# A nanobody against a tail assembly chaperone

The nanobody covers a mostly helical surface of the tail assembly chaperone. An acidic patch leads into a run of alanines, beside a second helical stretch of valines, threonine and leucine.

Target: MPYVIRNADGEIAGLFEQPQDGRAEEFLPDDAAEVVAFVNPPISAAYTIGKSTPWRRMSDDEVADVDAAMQAAPLKQRRLYEAASYIGTEDELFDTLKAVLSTVLSPGRADELLAPEE

Starting nanobody: QVQLVESGGGLVQAGGSLRLSCAVSGRITGNIDVGWFRQAPGKEREFVATIDWSGGSTLYADSVKGRFTISRDTAKNMVFLQMNSLKIEDTALYYCAVDYNLWGISPRDESGYVYWGQGTQVTVSS

Structure prediction before any mutation:
């Protein structure tokens, strides 16, 4: 039976069992769509992933094909990739890498490789 | 990995015909182009023809239009270059190559092709 706190954008930022004066006085039932979404965030929620993580998830055969495709990239694309330590879902680099993985392997495999870290 | 093996080259008289084959193996996606390039002695490697693996659409260099036909057999993982009305100027080492079509690089531009075969020699005599 959660009481909720909302952030500046109006989204749920926390759940409490008891009202919190001045912070979490709004009650929503457990099955409210916003409560369910907060407890079970959508797959498309923003996150970051380590640059090495997709490579660690690949088989050696997949690594070879993805590497070959990336070596054909224009210099600017290679420099941007080299400069990053992490890849955020809202970065152009994430969209680029997703396109590469989807084309070289498959869209479903790209989603697996780019999934959030534990 | 994609691997490419060309065959079918040889010595032929001007006006004759040859059919080159490219056996494609490994991971083949529907998003690849398979192209033919050639390099004559003392010249830069140049584009000949390319075919989209899934859709079958083709592009040709102006110098070979109407004489050469690229085709593919997706069931056998083969790409072919039928070369008719051969000229002495067609003498070259012929390569097949694969491009993932990712970076907005023209399929006529060799820099987009990531896998290359060893080449097969075509020699056209007078």
């Amino acid at each position: 039976m959660p009481y909720v706190i909302r952030n500046a954008d109006g989204e749920i930022a926390g759940l409490f069992e008891q009202p919190q004066d001045g912070r979490a006085e709004e009650f929503l039932p457990d099955d409210a769509a916003e409560v369910v979404a907060f407890v079970n965030p959508p797959i498309s929620a923003a996150y970051t992933i380590g640059k090495s993580t997709p490579w660690r998830r690949m088989s050696d055969d997949e690594v070879a094909d993805v590497d070959a495709a990336m070596q054909a990239a224009p210099l600017k694309q290679r420099r941007l990739y080299e400069a990053a330590s992490y890849i955020g879902t809202e970065d152009e680099l994430f969209d680029t890498l997703k396109a590469v993985l989807s084309t070289v392997l498959s869209p479903g495999r790209a989603d697996e490789l780019l999934a959030p870290e534990e | 990995q994609v691997q490419l093996v060309e065959s079918g080259g040889g010595l032929v008289q001007a006006g004759g015909s040859l059919r080159l084959s490219c056996a494609v193996s490994g991971r083949i996606t529907g998003n690849i182009d398979v192209g033919w390039f050639r390099q004559a002695p003392g010249k830069e490697r140049e584009f000949v023809a390319t075919i989209d693996w899934s859709g079958g659409s083709t592009l040709y260099a102006d110098s070979v239009k109407g004489r050469f036909t690229i085709s593919r057999d997706t069931a056998k993982n083969m790409v072919f270059l039928q070369m008719n009305s051969l000229k002495i100027e067609d003498t070259a080492l012929y390569y097949c190559a694969v491009d993932y079509n990712l970076w907005g690089i023209s399929p006529r531009d060799e820099s987009g092709y990531v896998y290359w075969g060893q080449g097969t020699q075509v020699t056209v005599s007078s």

Nothing here is measured: all structures and all changes in binding come from computation. Numbering is sequential along each chain, not an antibody scheme. Mutations are always in the binder, and the starting design is the first running best.

## The acidic patch and its neighbours

Round 1 combines R27N, Y100D and Y115E. Arg27 in CDR1 forms salt bridges with target Asp61 and Asp65. In CDR3, Tyr100 rests on target Ala69 and Val104, and Tyr115 hydrogen-bonds to Asp65. The variant is predicted to bind far less tightly than the running best. No reliable pose emerges, plausibly because a positive charge is lost and two negative ones arrive near an acidic surface.

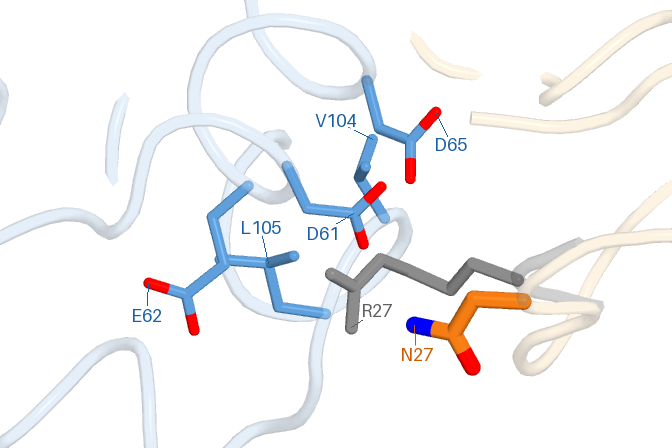
R27N near target Asp61 and Asp65, with the old side chain gray, the new one orange and target residues blue. Dashes in these pictures mark polar contacts in a single prediction; the discussion ignores those that don't recur across predictions.

Round 2 tries N31Q in CDR1, where Asn31 lies against target Thr103. Predicted affinity stays about level with the running best, which stands. The longer amide only grazes Thr103, apparently adding nothing in this setting.

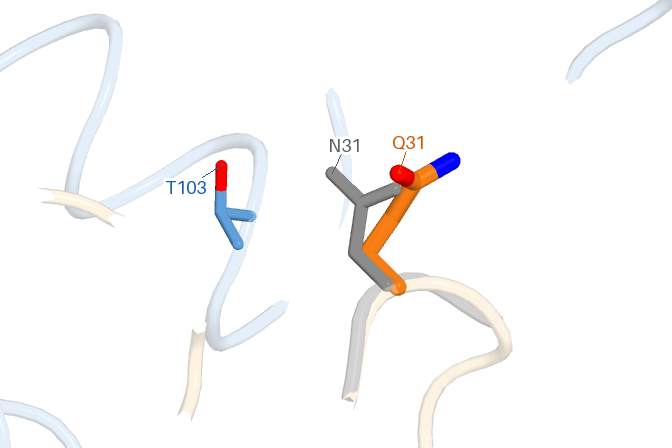
N31Q beside target Thr103.

Round 3 brings T29V, Y100D and Y115P. Thr29 in CDR1 hydrogen-bonds to the backbone of target Thr103, while the tyrosines contact Ala69, Val104 and Asp65. Of the two designs, the running best is the better predicted binder by far. The variant cannot be placed with confidence. Losing a hydrogen-bonding hydroxyl and two rings could explain this, though their shares are inseparable.

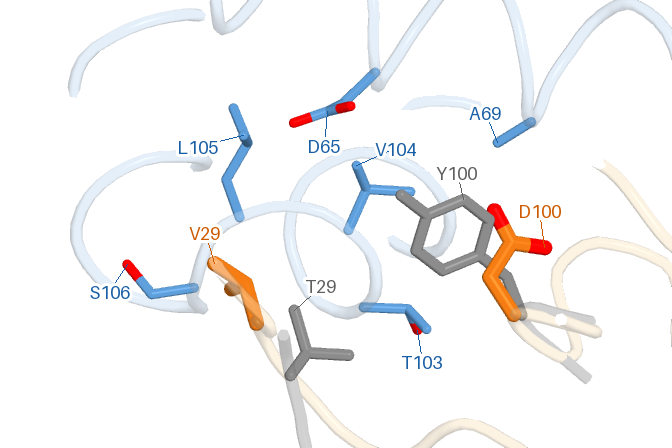
Y100D and T29V near target Asp65, Ala69, Thr103 and Val104.

## CDR3 between the helices

Round 4 tests L102W. Binder Leu102 sits against target Val100 and Thr103. In silico, the mutation should lower affinity sharply. The model finds no dependable pose, suggesting that the indole is too bulky here.

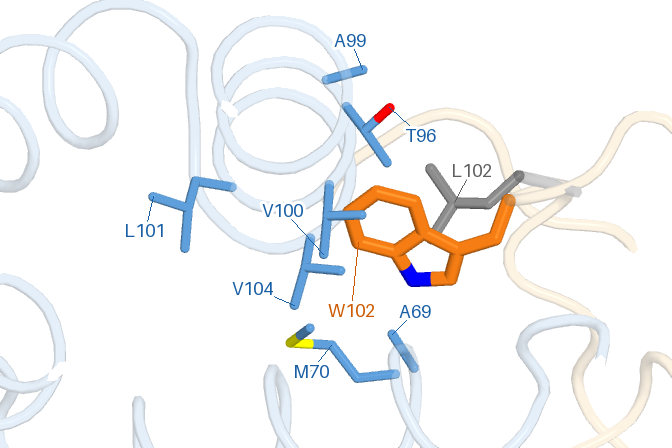
L102W among target Ala69, Met70, Val100 and Val104.

Round 5 replaces the same leucine, on target Val100 and Thr103, with L102P. The complex is predicted to be less tight than with the running best. Its pose is uncertain; proline probably lacks leucine's reach and constrains the loop.

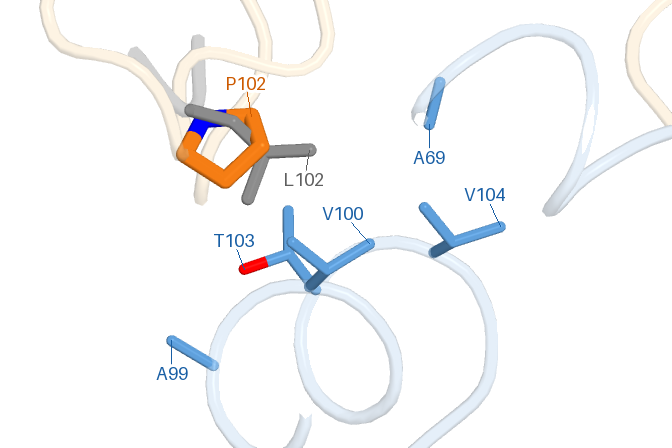
L102P near target Ala69, Val100 and Thr103.

Round 6 makes N101Q, W103L and I105V in CDR3. Asn101 has no lasting contact, and Ile105 brushes target Ala72. Trp103 hydrogen-bonds to the backbone of target Ala69 and spreads over Ala72, Ala73, Pro74, Gln77, Thr96 and Val100. Predicted affinity improves, and this variant becomes the running best.

Binder Gln101 just reaches target Thr103, Leu103 skims Pro74 and Gln77, and Val105 settles on Pro74. Binder Leu102 gains Ala69. In CDR1, Thr29 loses its contacts, while Arg27 and Asn31 bond to the backbone of target Val104 and Thr103, respectively. Smaller side chains may let both loops reseat, but no single mutation can take the credit.

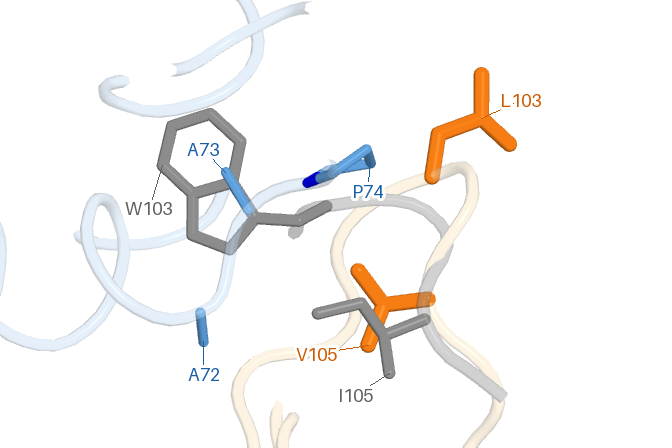
W103L and I105V beside target Ala72, Ala73 and Pro74.

Round 7 combines Y100I, L102F and Y115F. Both tyrosines now hydrogen-bond to target Asp65, and Leu102 touches target Ala69, Ala73, Val100 and Thr103. The running best is expected to be much the better binder. The variant has no convincing pose, perhaps because both hydroxyls disappear while a ring crowds the leucine's site.

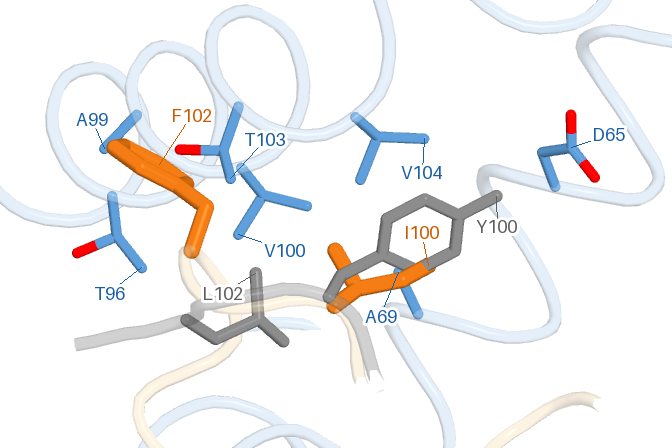
L102F and Y100I near target Asp65, Ala69, Val100 and Val104.

## Around target Thr103 and Pro74

Round 8 returns to N31Q. Asn31 now both touches target Thr103 and hydrogen-bonds to its backbone. In silico, the mutation should raise affinity, and it joins the running best. Gln31 keeps the packing and makes a backbone-to-backbone hydrogen bond with Thr103. Since the same mutation was neutral in round 2, its value seems to depend on the altered CDR3.

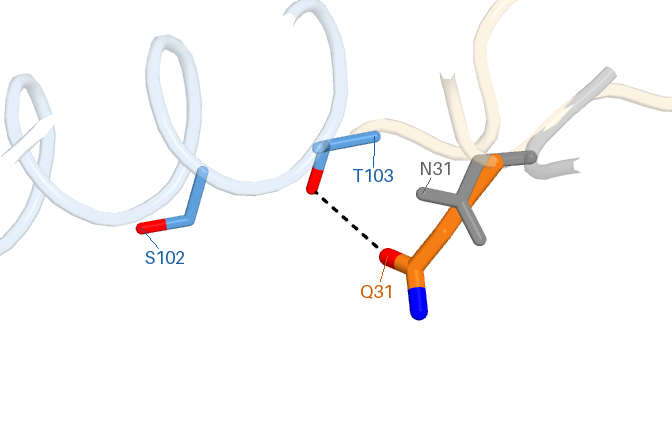
N31Q beside target Ser102 and Thr103.

Round 9 tries G104D in CDR3, where Gly104 lightly touches target Pro74. The variant is predicted to bind about as tightly as the running best and is not kept. The aspartate only brushes Pro74 and Gln77, so its charge probably remains in solvent.

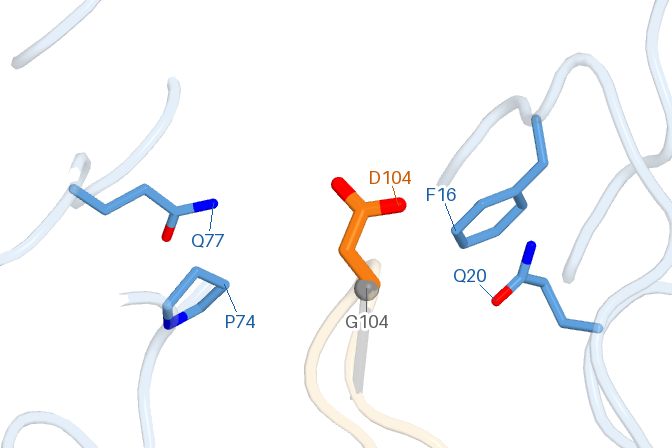
G104D near target Pro74 and Gln77.

Round 10 makes Y100L, L102I and Y115F. Tyr100 lies on target Ala69 and Val104, Leu102 spans the alanines, Val100 and Thr103, and Tyr115 bonds to Asp65. Predicted affinity falls far below the running best. No pose is trustworthy. Even these conservative swaps remove hydroxyls and move a branch point, suggesting that greasiness alone is insufficient.

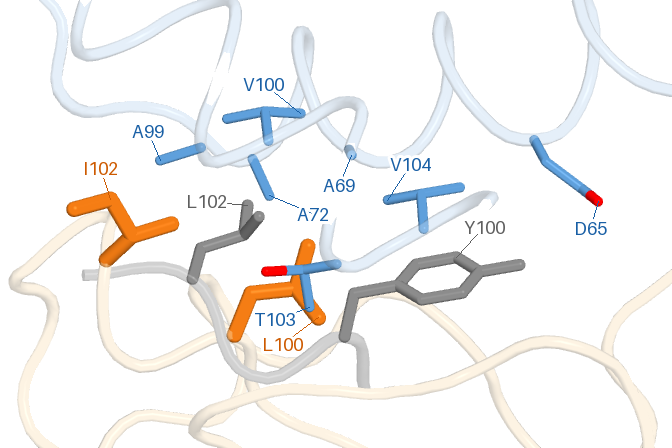
L102I and Y100L near target Asp65, Ala69, Val100 and Val104.

Round 11 joins Q31T with the reversions L103W and V105I. Gln31 bonds to target Thr103, while binder Leu103 skims Pro74 and Val105 rests on it. Of the two designs, the running best is the better predicted binder. Tryptophan recovers its broad footprint, but Thr31 hardly meets Thr103, Ile105 leaves Pro74, and Leu102 loses Ala69 and Ala73. The large ring may hold its neighbours away, although Q31T could also be responsible.

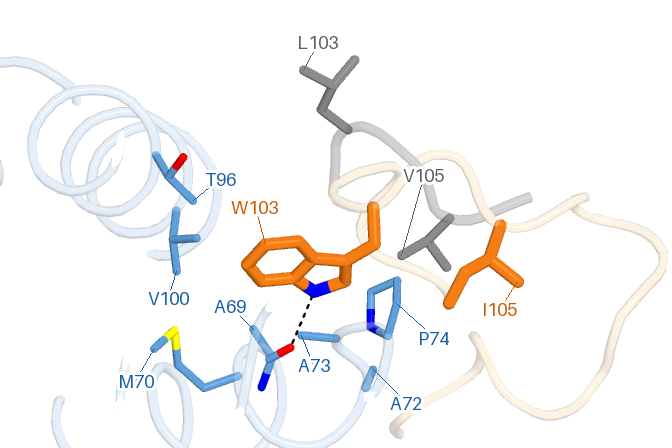
L103W and V105I near target Ala69, Ala72, Ala73 and Pro74.

## The flanks of CDR3

Round 12 tests S111N, where Ser111 makes glancing contact with target Ala72. In silico, this should lower affinity greatly. The pose becomes unreliable, which so slight a contact does not explain; the serine may support the loop's shape.

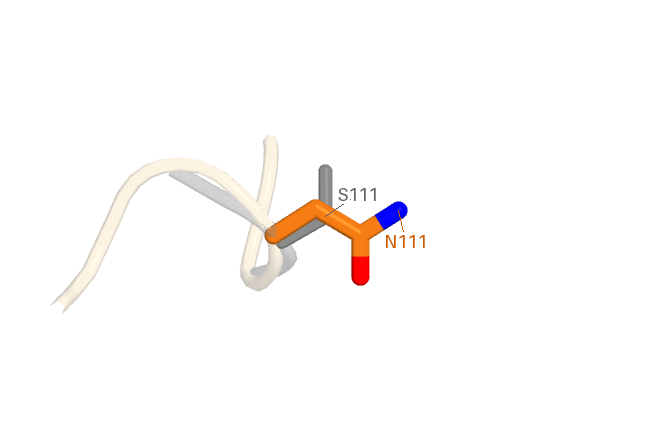
S111N, with no target residue close enough to draw.

Round 13 tries D99R. Asp99, early in CDR3, has no persistent contact with the target. The complex is predicted to be far tighter, and the variant becomes the running best. Arg99 makes no steady contact either, though binder Thr29 gains a hydrogen bond to the backbone of target Val104. The cause is likely indirect: a reshaped loop, or a charge better suited to the acidic patch.

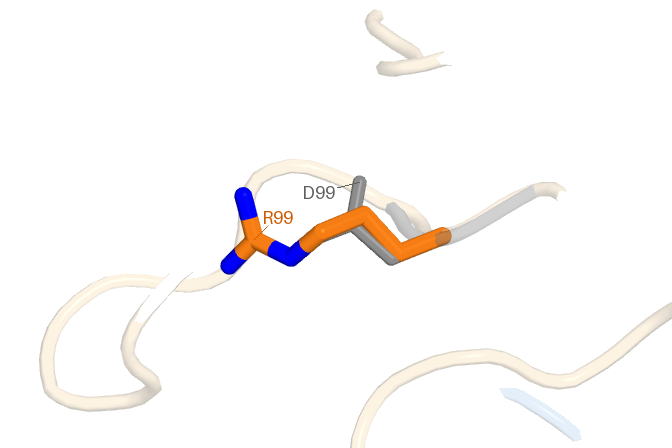
D99R, with no target residue close enough to draw.

Round 14 makes Y115L, replacing the tyrosine that hydrogen-bonds to target Asp65. Predicted affinity drops steeply from the running best. The variant has no secure pose. This isolated mutation points to a need for tyrosine, though it cannot separate the hydroxyl's role from the ring's.

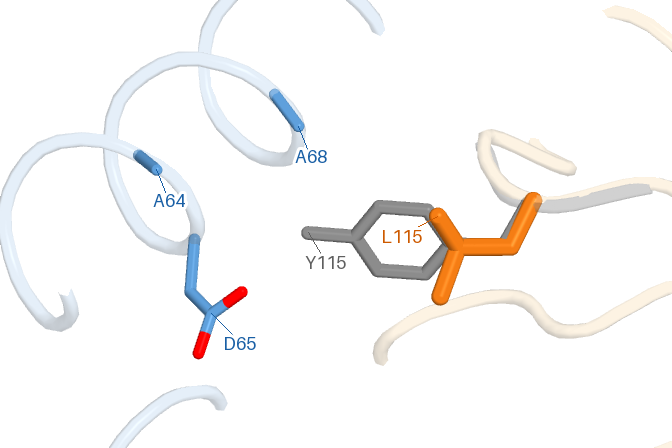
Y115L near target Ala64, Asp65 and Ala68.

## The CDR3 tip and CDR1

Round 15 tests L102F alone. Leu102 contacts target Ala69, Ala73, Val100 and Thr103. Between the two, the running best is predicted to bind far better. Phenylalanine still docks, exchanging Ala73 for target Val104. With tryptophan and proline also disfavored, the site appears to select for leucine's size and shape.

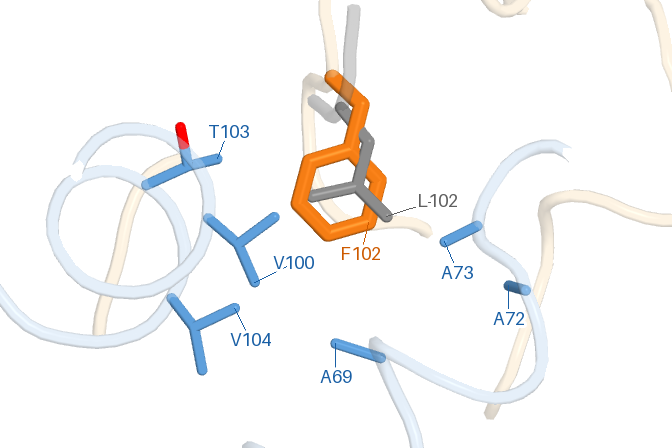
L102F among target Ala69, Ala73, Val100, Thr103 and Val104.

Round 16 tries L103I, where Leu103 sits at the fringe of target Pro74 and Gln77. In silico, affinity should hardly change, and the running best stands. Isoleucine makes the same faint contacts, and binder Gln31 adds packing on target Thr103. Branching seems to matter little at this edge.

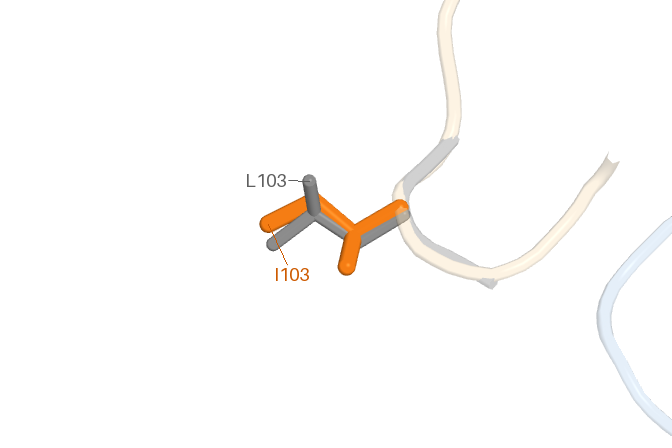
L103I, with no target residue close enough to draw.

Round 17 combines L102V, G104N and Y115D. Leu102 lies between the helices, Gly104 grazes target Pro74, and Tyr115 bonds to Asp65. The variant is predicted to bind much less tightly than the running best. No credible pose results. Valine may underfill the leucine's site and the new aspartate may repel Asp65, but neither is isolated.

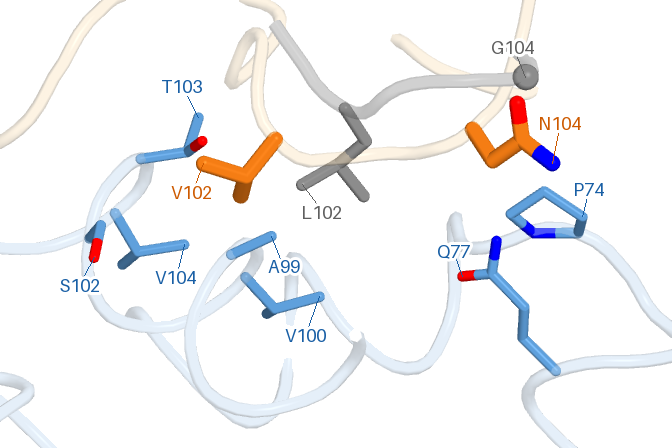
L102V and G104N near target Pro74, Gln77, Val100 and Thr103.

Round 18 makes G30F in CDR1, where Gly30 lightly touches target Thr103, Val104 and Leu105. Predicted affinity is lower than for the running best. The ring finds no steady partner. Binder Arg27 gains a bond to the target backbone, but Thr29 and Gln31 lose theirs, suggesting that glycine allows the loop shape those bonds need.

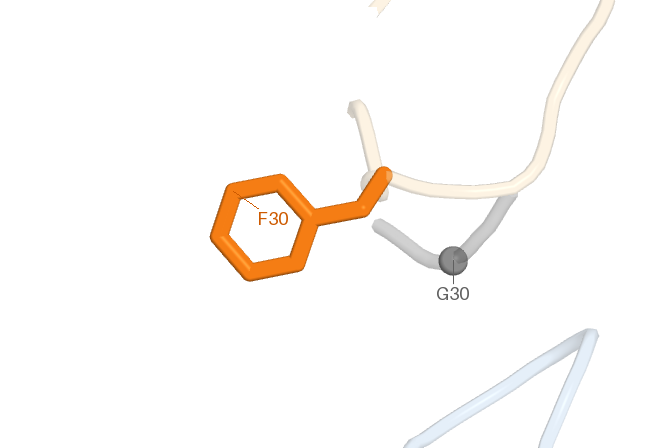
G30F, with no target residue close enough to draw.

## What the target wants

The best design overall comes from round 13 and carries N31Q, D99R, N101Q, W103L and I105V. It has a confidently modelled interface and is predicted to bind far better than the start.

Final nanobody: QVQLVESGGGLVQAGGSLRLSCAVSGRITGQIDVGWFRQAPGKEREFVATIDWSGGSTLYADSVKGRFTISRDTAKNMVFLQMNSLKIEDTALYYCAVRYQLLGVSPRDESGYVYWGQGTQVTVSS

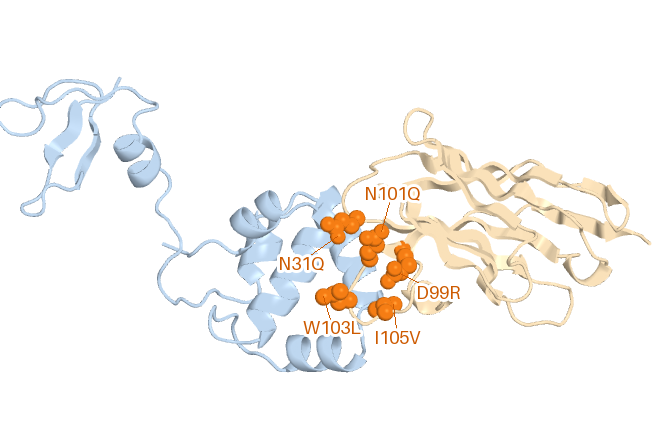
The final complex, with the target pale blue, the binder pale orange and side chains that differ from the start as orange spheres.

The predictions favor meeting target Asp65 with a salt bridge from binder Arg27 and hydrogen bonds from Tyr115 and the Gln1 backbone. The nonpolar centre suits leucine at binder position 102, with Tyr100 on target Ala69 and Val104, although that tyrosine is never mutated alone. Binder valines at 105 and 114 cover target Pro74 and Ala68. In CDR1, Thr29 and Gln31 bond to the target backbone, with glycine preferred between them.

Indirect effects count too: the predictions favor arginine at binder position 99 and serine at 111. Position 103 takes leucine or isoleucine, and 104 tolerates aspartate. They argue against aromatics or proline at 102, phenylalanine at 30, replacing Tyr115 and, less certainly, new acids near the acidic patch. A large footprint like that of binder Trp103 does not by itself mean tighter predicted binding.